A tyrosine on a loop marks one end of the binding site on this target, a four-helix bundle protein from Bacteroidota. From there the site runs along helices whose leucines, valines and phenylalanines are bordered by polar and charged side chains.

Target: MNIAEGSTGNCQAEFRKFVGYSLRSLAEVVTCLHKAKLRGYIDEETFQSSYKQAFDLMNSIAAFRNTLNPPSK

Starting design, an 89-residue minibinder: DSEEKEEKKEFKKELKRKLGDFDLDALKSLLQRYKDEYKKKNNDDDDDDDDDVEHIKKLLKKLQKIIKKAKKFRSKMKKILKKIEDDDD

The predicted pose of the binder on its target:
Amino acid sequence: MNIAEGSTGNCQAEFRKFVGYSLRSLAEVVTCLHKAKLRGYIDEETFQSSYKQAFDLMNSIAAFRNTLNPPSK
Amino acid sequence: DSEEKEEKKEFKKELKRKLGDFDLDALKSLLQRYKDEYKKKNNDDDDDDDDDVEHIKKLLKKLQKIIKKAKKFRSKMKKILKKIEDDDD
């Protein structure tokens, strides 16, 4: 098979897998934060601060993923 | 009371495990692999690769920024876990 794709394509495939695992791991941590708030282990201020930071990180990772997968056009 | 203490102990274990699953070593390995790719293209004497080299450079900067944010978030989560442990006395 004659493949003319550049080495950038291989790096993008690796990063897409990492991005998927990272987003899943972050979502599970956010679920733990919701549990901690509901059970009274942390107060509302602590929850909102950590949730905002997790949300900012997830958005950065998702935007990076979009950069890795440009349209074929 | 005994059920609440057991539940909190299980929560601390769960949070610690899920923070460990957020793998910074894999992220650093991908960054190193991207740096190696950049060096290879830069050494090839291929004049048509300037756009690819610049694209890889932008991706490296974005990935480094994400790693910095991830380290900050992990540090904050470790502080939260320690605070929950301190409440146990």

Every structure and outcome here is computed, not measured. Each mutant is built on the current lead, the best design so far, and mutations always refer to the binder.

## Mutant 1: D21Q/K69Y

Swap in D21Q/K69Y and the binder is predicted to bind much like the starting design. In helix 1, Q21 removes a negative charge near target E28. In helix 3, Y69 trades a salt bridge to target D56 and a hydrogen bond to S60 for packing against those residues and L57. The effects may be small or may cancel, and neither mutation is kept.

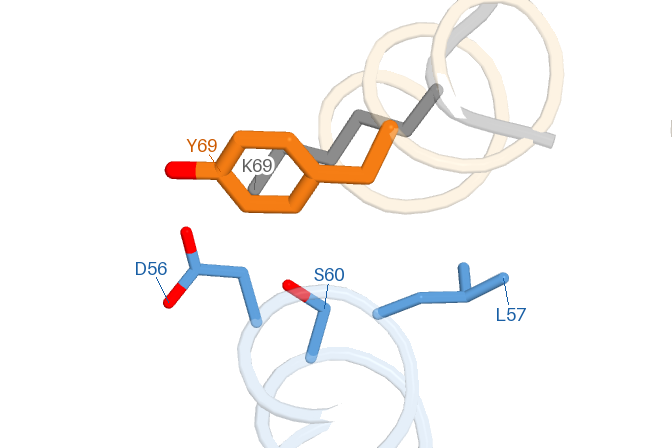
K69Y beside target D56, L57 and S60, with the old side chain gray, the new one orange and the target's residues blue. Only one of the repeated predictions is pictured each time, with dashes for its possible hydrogen bonds; the description keeps to bonds found in a majority of the models.

## Mutant 2: D1S/L30I

The D1S/L30I variant is predicted to bind more avidly than the current lead. Position 1 has no steady contact either way. In helix 2, I30 keeps leucine's contact with target F15 but loses F18, while binder R33 settles against that same F15. The contacts do not clearly explain the gain, and both mutations are carried forward.

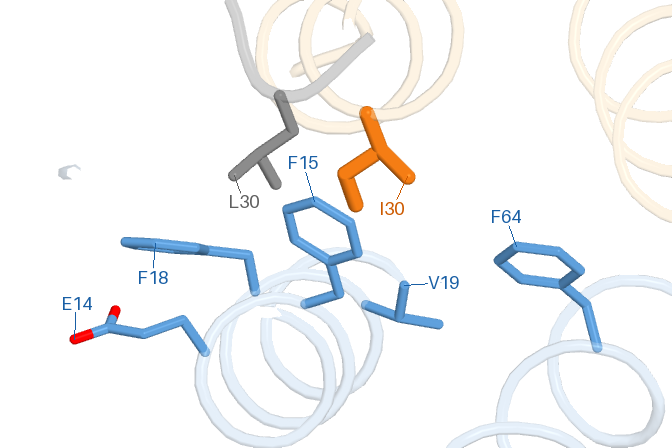
L30I with target E14, F15, F18, V19 and F64.

## Mutant 3: K18M/R33Y

Benchmarked against the current lead, K18M/R33Y ranks about equally for predicted binding. In helix 1, M18 gives up lysine's salt bridge to target E28 but adds packing on V29. Y33 keeps target F15 and reaches C11. Extra nonpolar contact may offset the lost charge pair, and the lead stays.

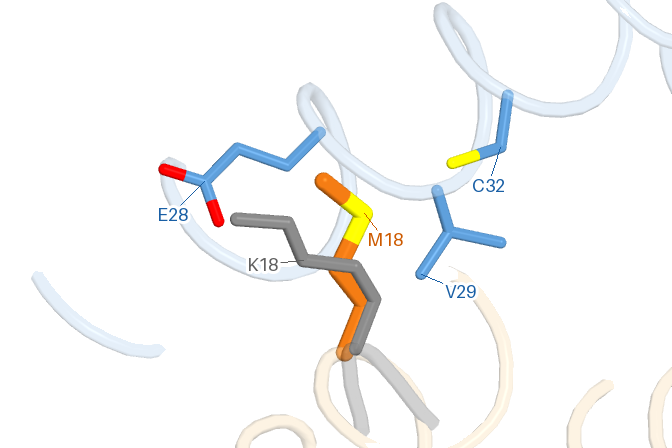
K18M with target E28, V29 and C32.

## Mutant 4: F11T/F73G

The F11T/F73G variant is expected to lose a great deal of affinity, and no reliable complex emerges. In the lead, F11 of helix 1 lies against target C32, K35, A36 and Y41, while F73 of helix 3 covers a largely hydrophobic patch around target L26, V29 and L57. Threonine and glycine probably cannot fill the space these rings leave, though their separate costs are unknown.

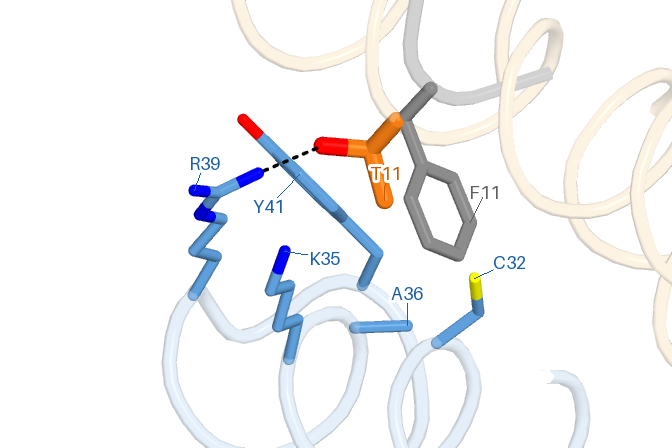
F11T with target C32, K35, A36, R39 and Y41.

## Mutant 5: L19V/K76L

After L19V/K76L, predicted affinity is about the same. The shorter V19 in helix 1 still reaches target V29. In helix 3, L76 loses lysine's hydrogen bond to target S49 but still rests on S50 and Q53, suggesting that the bond is dispensable. The lead is unchanged.

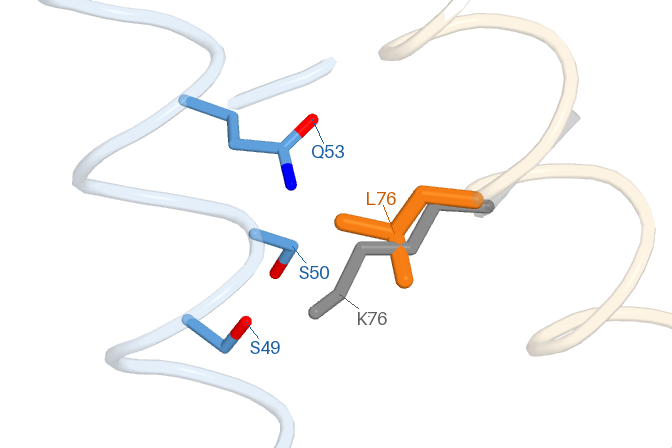
K76L with target S49, S50 and Q53.

## Mutant 6: E14S/R33I

Swap in E14S/R33I and modelled binding stays level. In helix 1, S14 loses glutamate's salt bridge to target K35 and only grazes C32. I33 lies on target F15 as arginine did, so a hydrocarbon surface may be all that this contact needs. Neither mutation is kept.

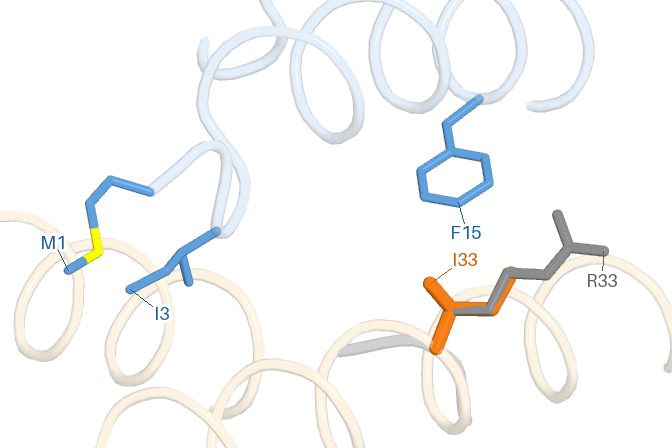
R33I with target M1, I3 and F15.

## Mutant 7: L59I/I66G

The L59I/I66G variant is expected to bind about as well as the current lead, which stays. In helix 3, I59 preserves packing on target F64, whereas G66 gives up isoleucine's hold on target S60, I61 and F64. New contacts from binder H55 and K58 to target T67, and from binder F22 to target I61, may compensate.

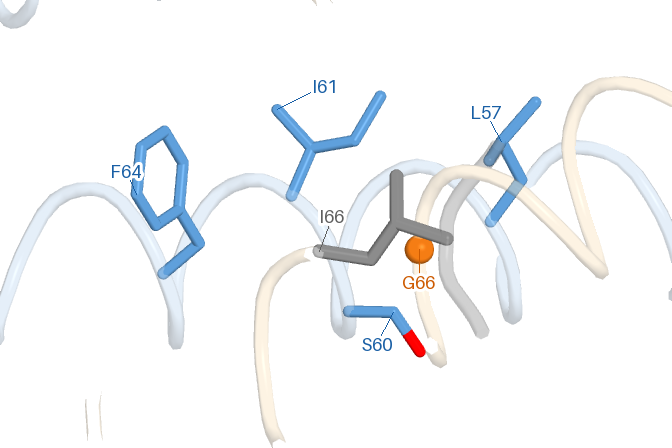
I66G with target L57, S60, I61 and F64.

## Mutant 8: A26D/L59Q

Benchmarked against the current lead, A26D/L59Q ranks higher for predicted binding. In helix 2, D26 packs on target F18, where alanine had no steady contact. Q59 retains leucine's contact with target F64 and adds a hydrogen bond to T67. Glutamine plausibly suits a spot where an aromatic ring adjoins a hydroxyl, but either mutation could supply the gain. This becomes the lead.

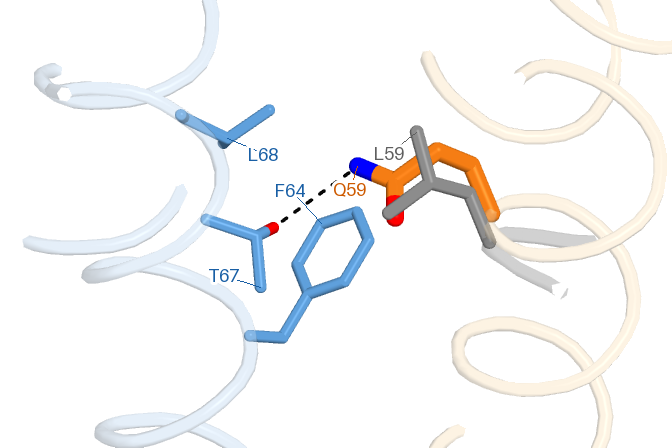
L59Q with target F64, T67 and L68.

## Mutant 9: D21A/H55K

The D21A/H55K variant is expected to keep the affinity of the current lead. A21 removes the like charge near target E28, again without net benefit. In helix 3, K55 loses histidine's hydrogen bond to target Q12 and merely brushes E5. Neither mutation is adopted.

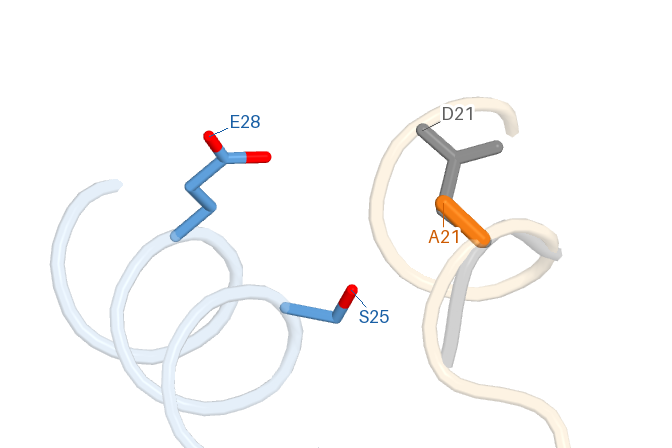
D21A with target S25 and E28.

## Mutant 10: Y34F/A70F

After Y34F/A70F, predicted affinity is far lower. Without its hydroxyl, residue 34 in helix 2 keeps target F15 but exchanges I3 for F64. In helix 3, F70 touches only target L57, as alanine did, while binder F22 loses that leucine. The bulky ring may crowd the interface, although Y34F could share the blame.

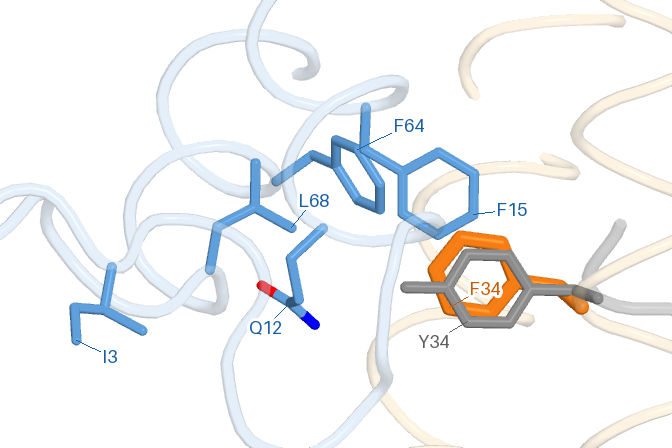
Y34F with target I3, Q12, F15, F64 and L68.

## Mutant 11: E14Q/M77V

Swap in E14Q/M77V and the binder is predicted to match the current lead, which stays. Q14 remains on target C32 without the salt bridge to K35, echoing E14S. In helix 3, V77 keeps target V29 but falls short of L33, which methionine reached. A smaller hydrophobic residue appears adequate here.

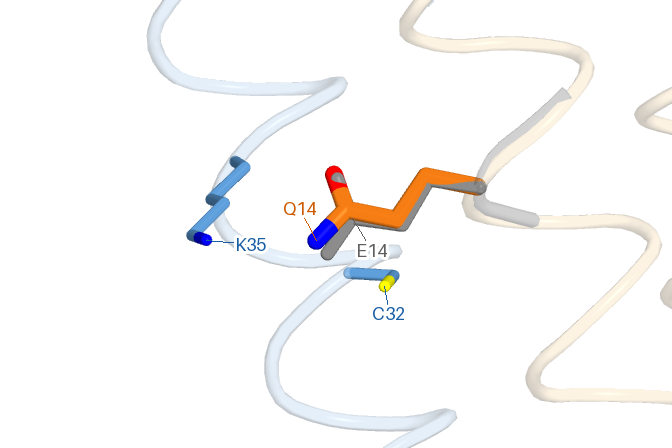
E14Q with target C32 and K35.

## Mutant 12: F11A/F22Q

The F11A/F22Q variant is predicted to bind far less avidly than the current lead, and its placement on the target is uncertain. Alanine removes the ring beside target C32 and Y41. Glutamine replaces the loop phenylalanine that covered target S25, L26 and L57. Lost hydrophobic burial is the probable cause, though it cannot be assigned to one position.

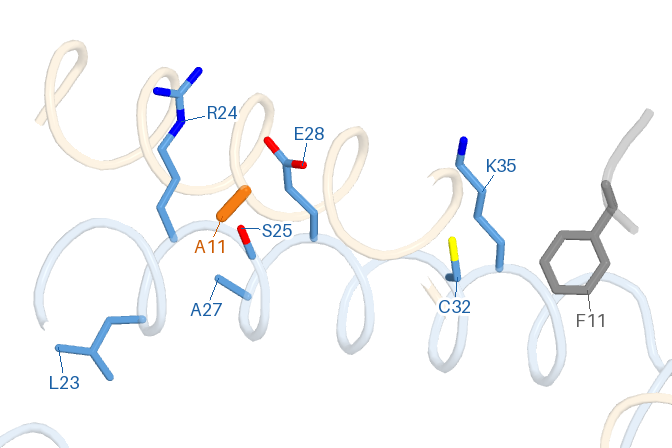
F11A, laid onto the earlier design's pose, with target L23, R24, S25, A27, E28, C32 and K35.

## Mutant 13: G20K/H55K

Benchmarked against the current lead, G20K/H55K comes out even in predicted binding and is not kept. Position 20 in helix 1 has no steady target contact as glycine or lysine. K55 again gives up the hydrogen bond to target Q12, which suggests that this bond matters little.

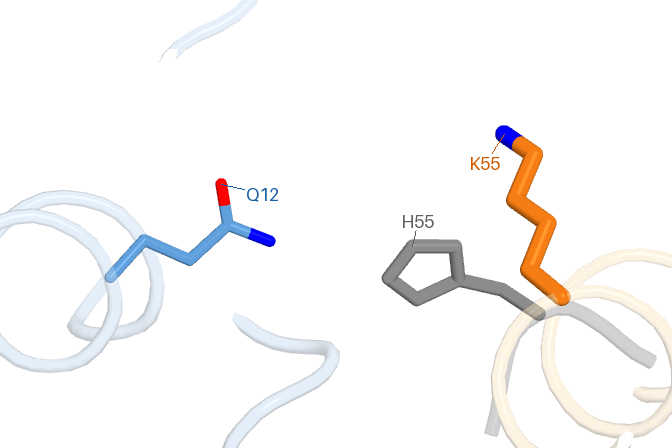
H55K with target Q12.

## Mutant 14: E7L/K76T

The E7L/K76T variant is expected to retain the current lead's affinity. In helix 1, L7 still packs on target R39 but cannot form glutamate's salt bridge. T76 leaves target S49 and S50 and hydrogen-bonds to Q53 instead. Both positions seem tolerant, and the lead stands.

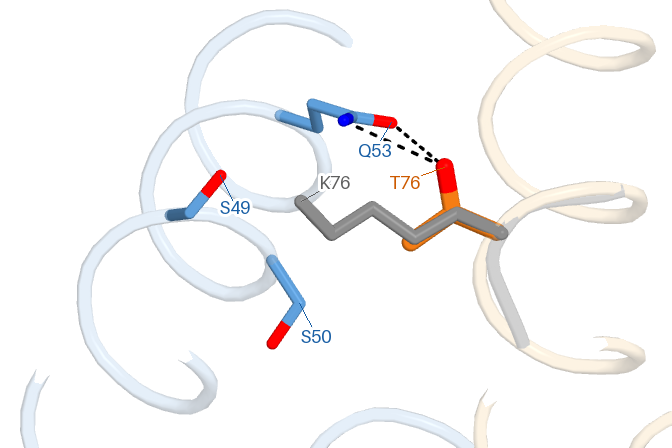
K76T with target S49, S50 and Q53.

## Mutant 15: F11E/Y34M

After F11E/Y34M, modelled affinity is lower. E11 forms a salt bridge with target R39 but abandons phenylalanine's packing on C32, K35, A36 and Y41. M34, like F34 earlier, keeps target F15 and swaps I3 for F64. A charge pair is probably a poor substitute for a buried ring, though the missing tyrosine may also count.

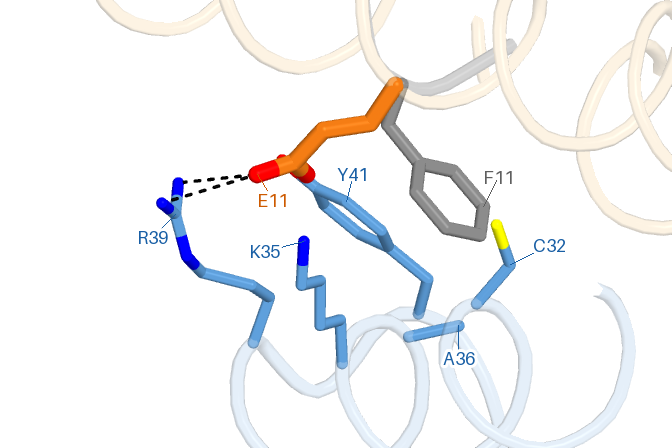
F11E with target C32, K35, A36, R39 and Y41.

## Mutant 16: L27V/K62F

Swap in L27V/K62F and the binder is predicted to end up weaker. In helix 2, V27 contacts target F18 and V19 in place of S22. In helix 3, F62 adds target A63 and T67 to lysine's contact with F64. However, binder K18, D26 and R33 lose packing on target C32, F18 and F15, respectively, so the local gains may disturb the wider fit.

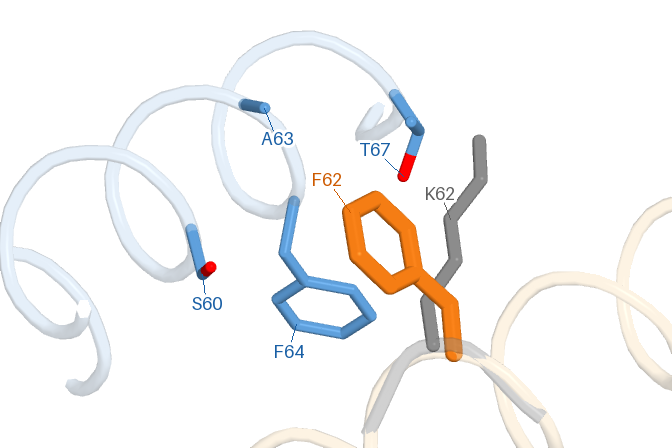
K62F with target S60, A63, F64 and T67.

## What the target wants

The best design is mutant 8, which carries D1S/A26D/L30I/L59Q and is predicted to bind far better than the start.

Final design: SSEEKEEKKEFKKELKRKLGDFDLDDLKSILQRYKDEYKKKNNDDDDDDDDDVEHIKKQLKKLQKIIKKAKKFRSKMKKILKKIEDDDD

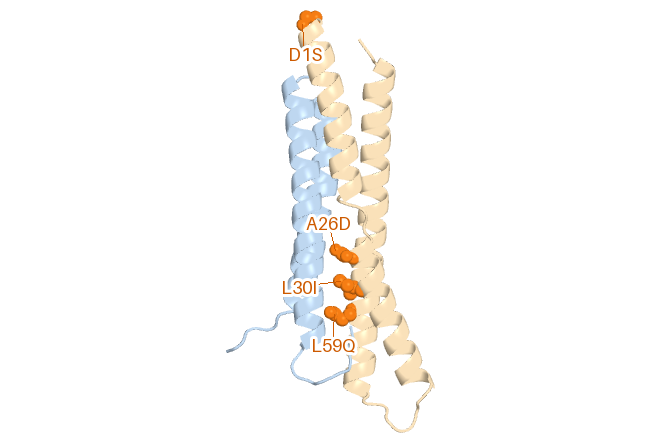
The final complex, with the target pale blue, the binder pale orange and the side chains that differ from the start as orange spheres.

The predictions favor aromatic anchors on the binder: F11 against target C32, A36 and Y41, and F22 and F73 over target L26 and L57. They also favor keeping Y34 beside target I3 and F15, and a small residue at binder position 70. Around target F15, F18, F64 and T67, the preferred combination is binder D26, I30 and Q59, which joins packing with a hydrogen bond. Because mutations come in pairs, each single-position preference is an inference.

The binder's polar contacts at positions 7, 14, 18, 55, 69 and 76 appear replaceable, and mutants that remove the charge at 21 show no predicted gain. The changes to avoid are shrinking the anchor rings or making them polar, and pairing new bulk with other changes at the interface, as in Y34F/A70F and L27V/K62F.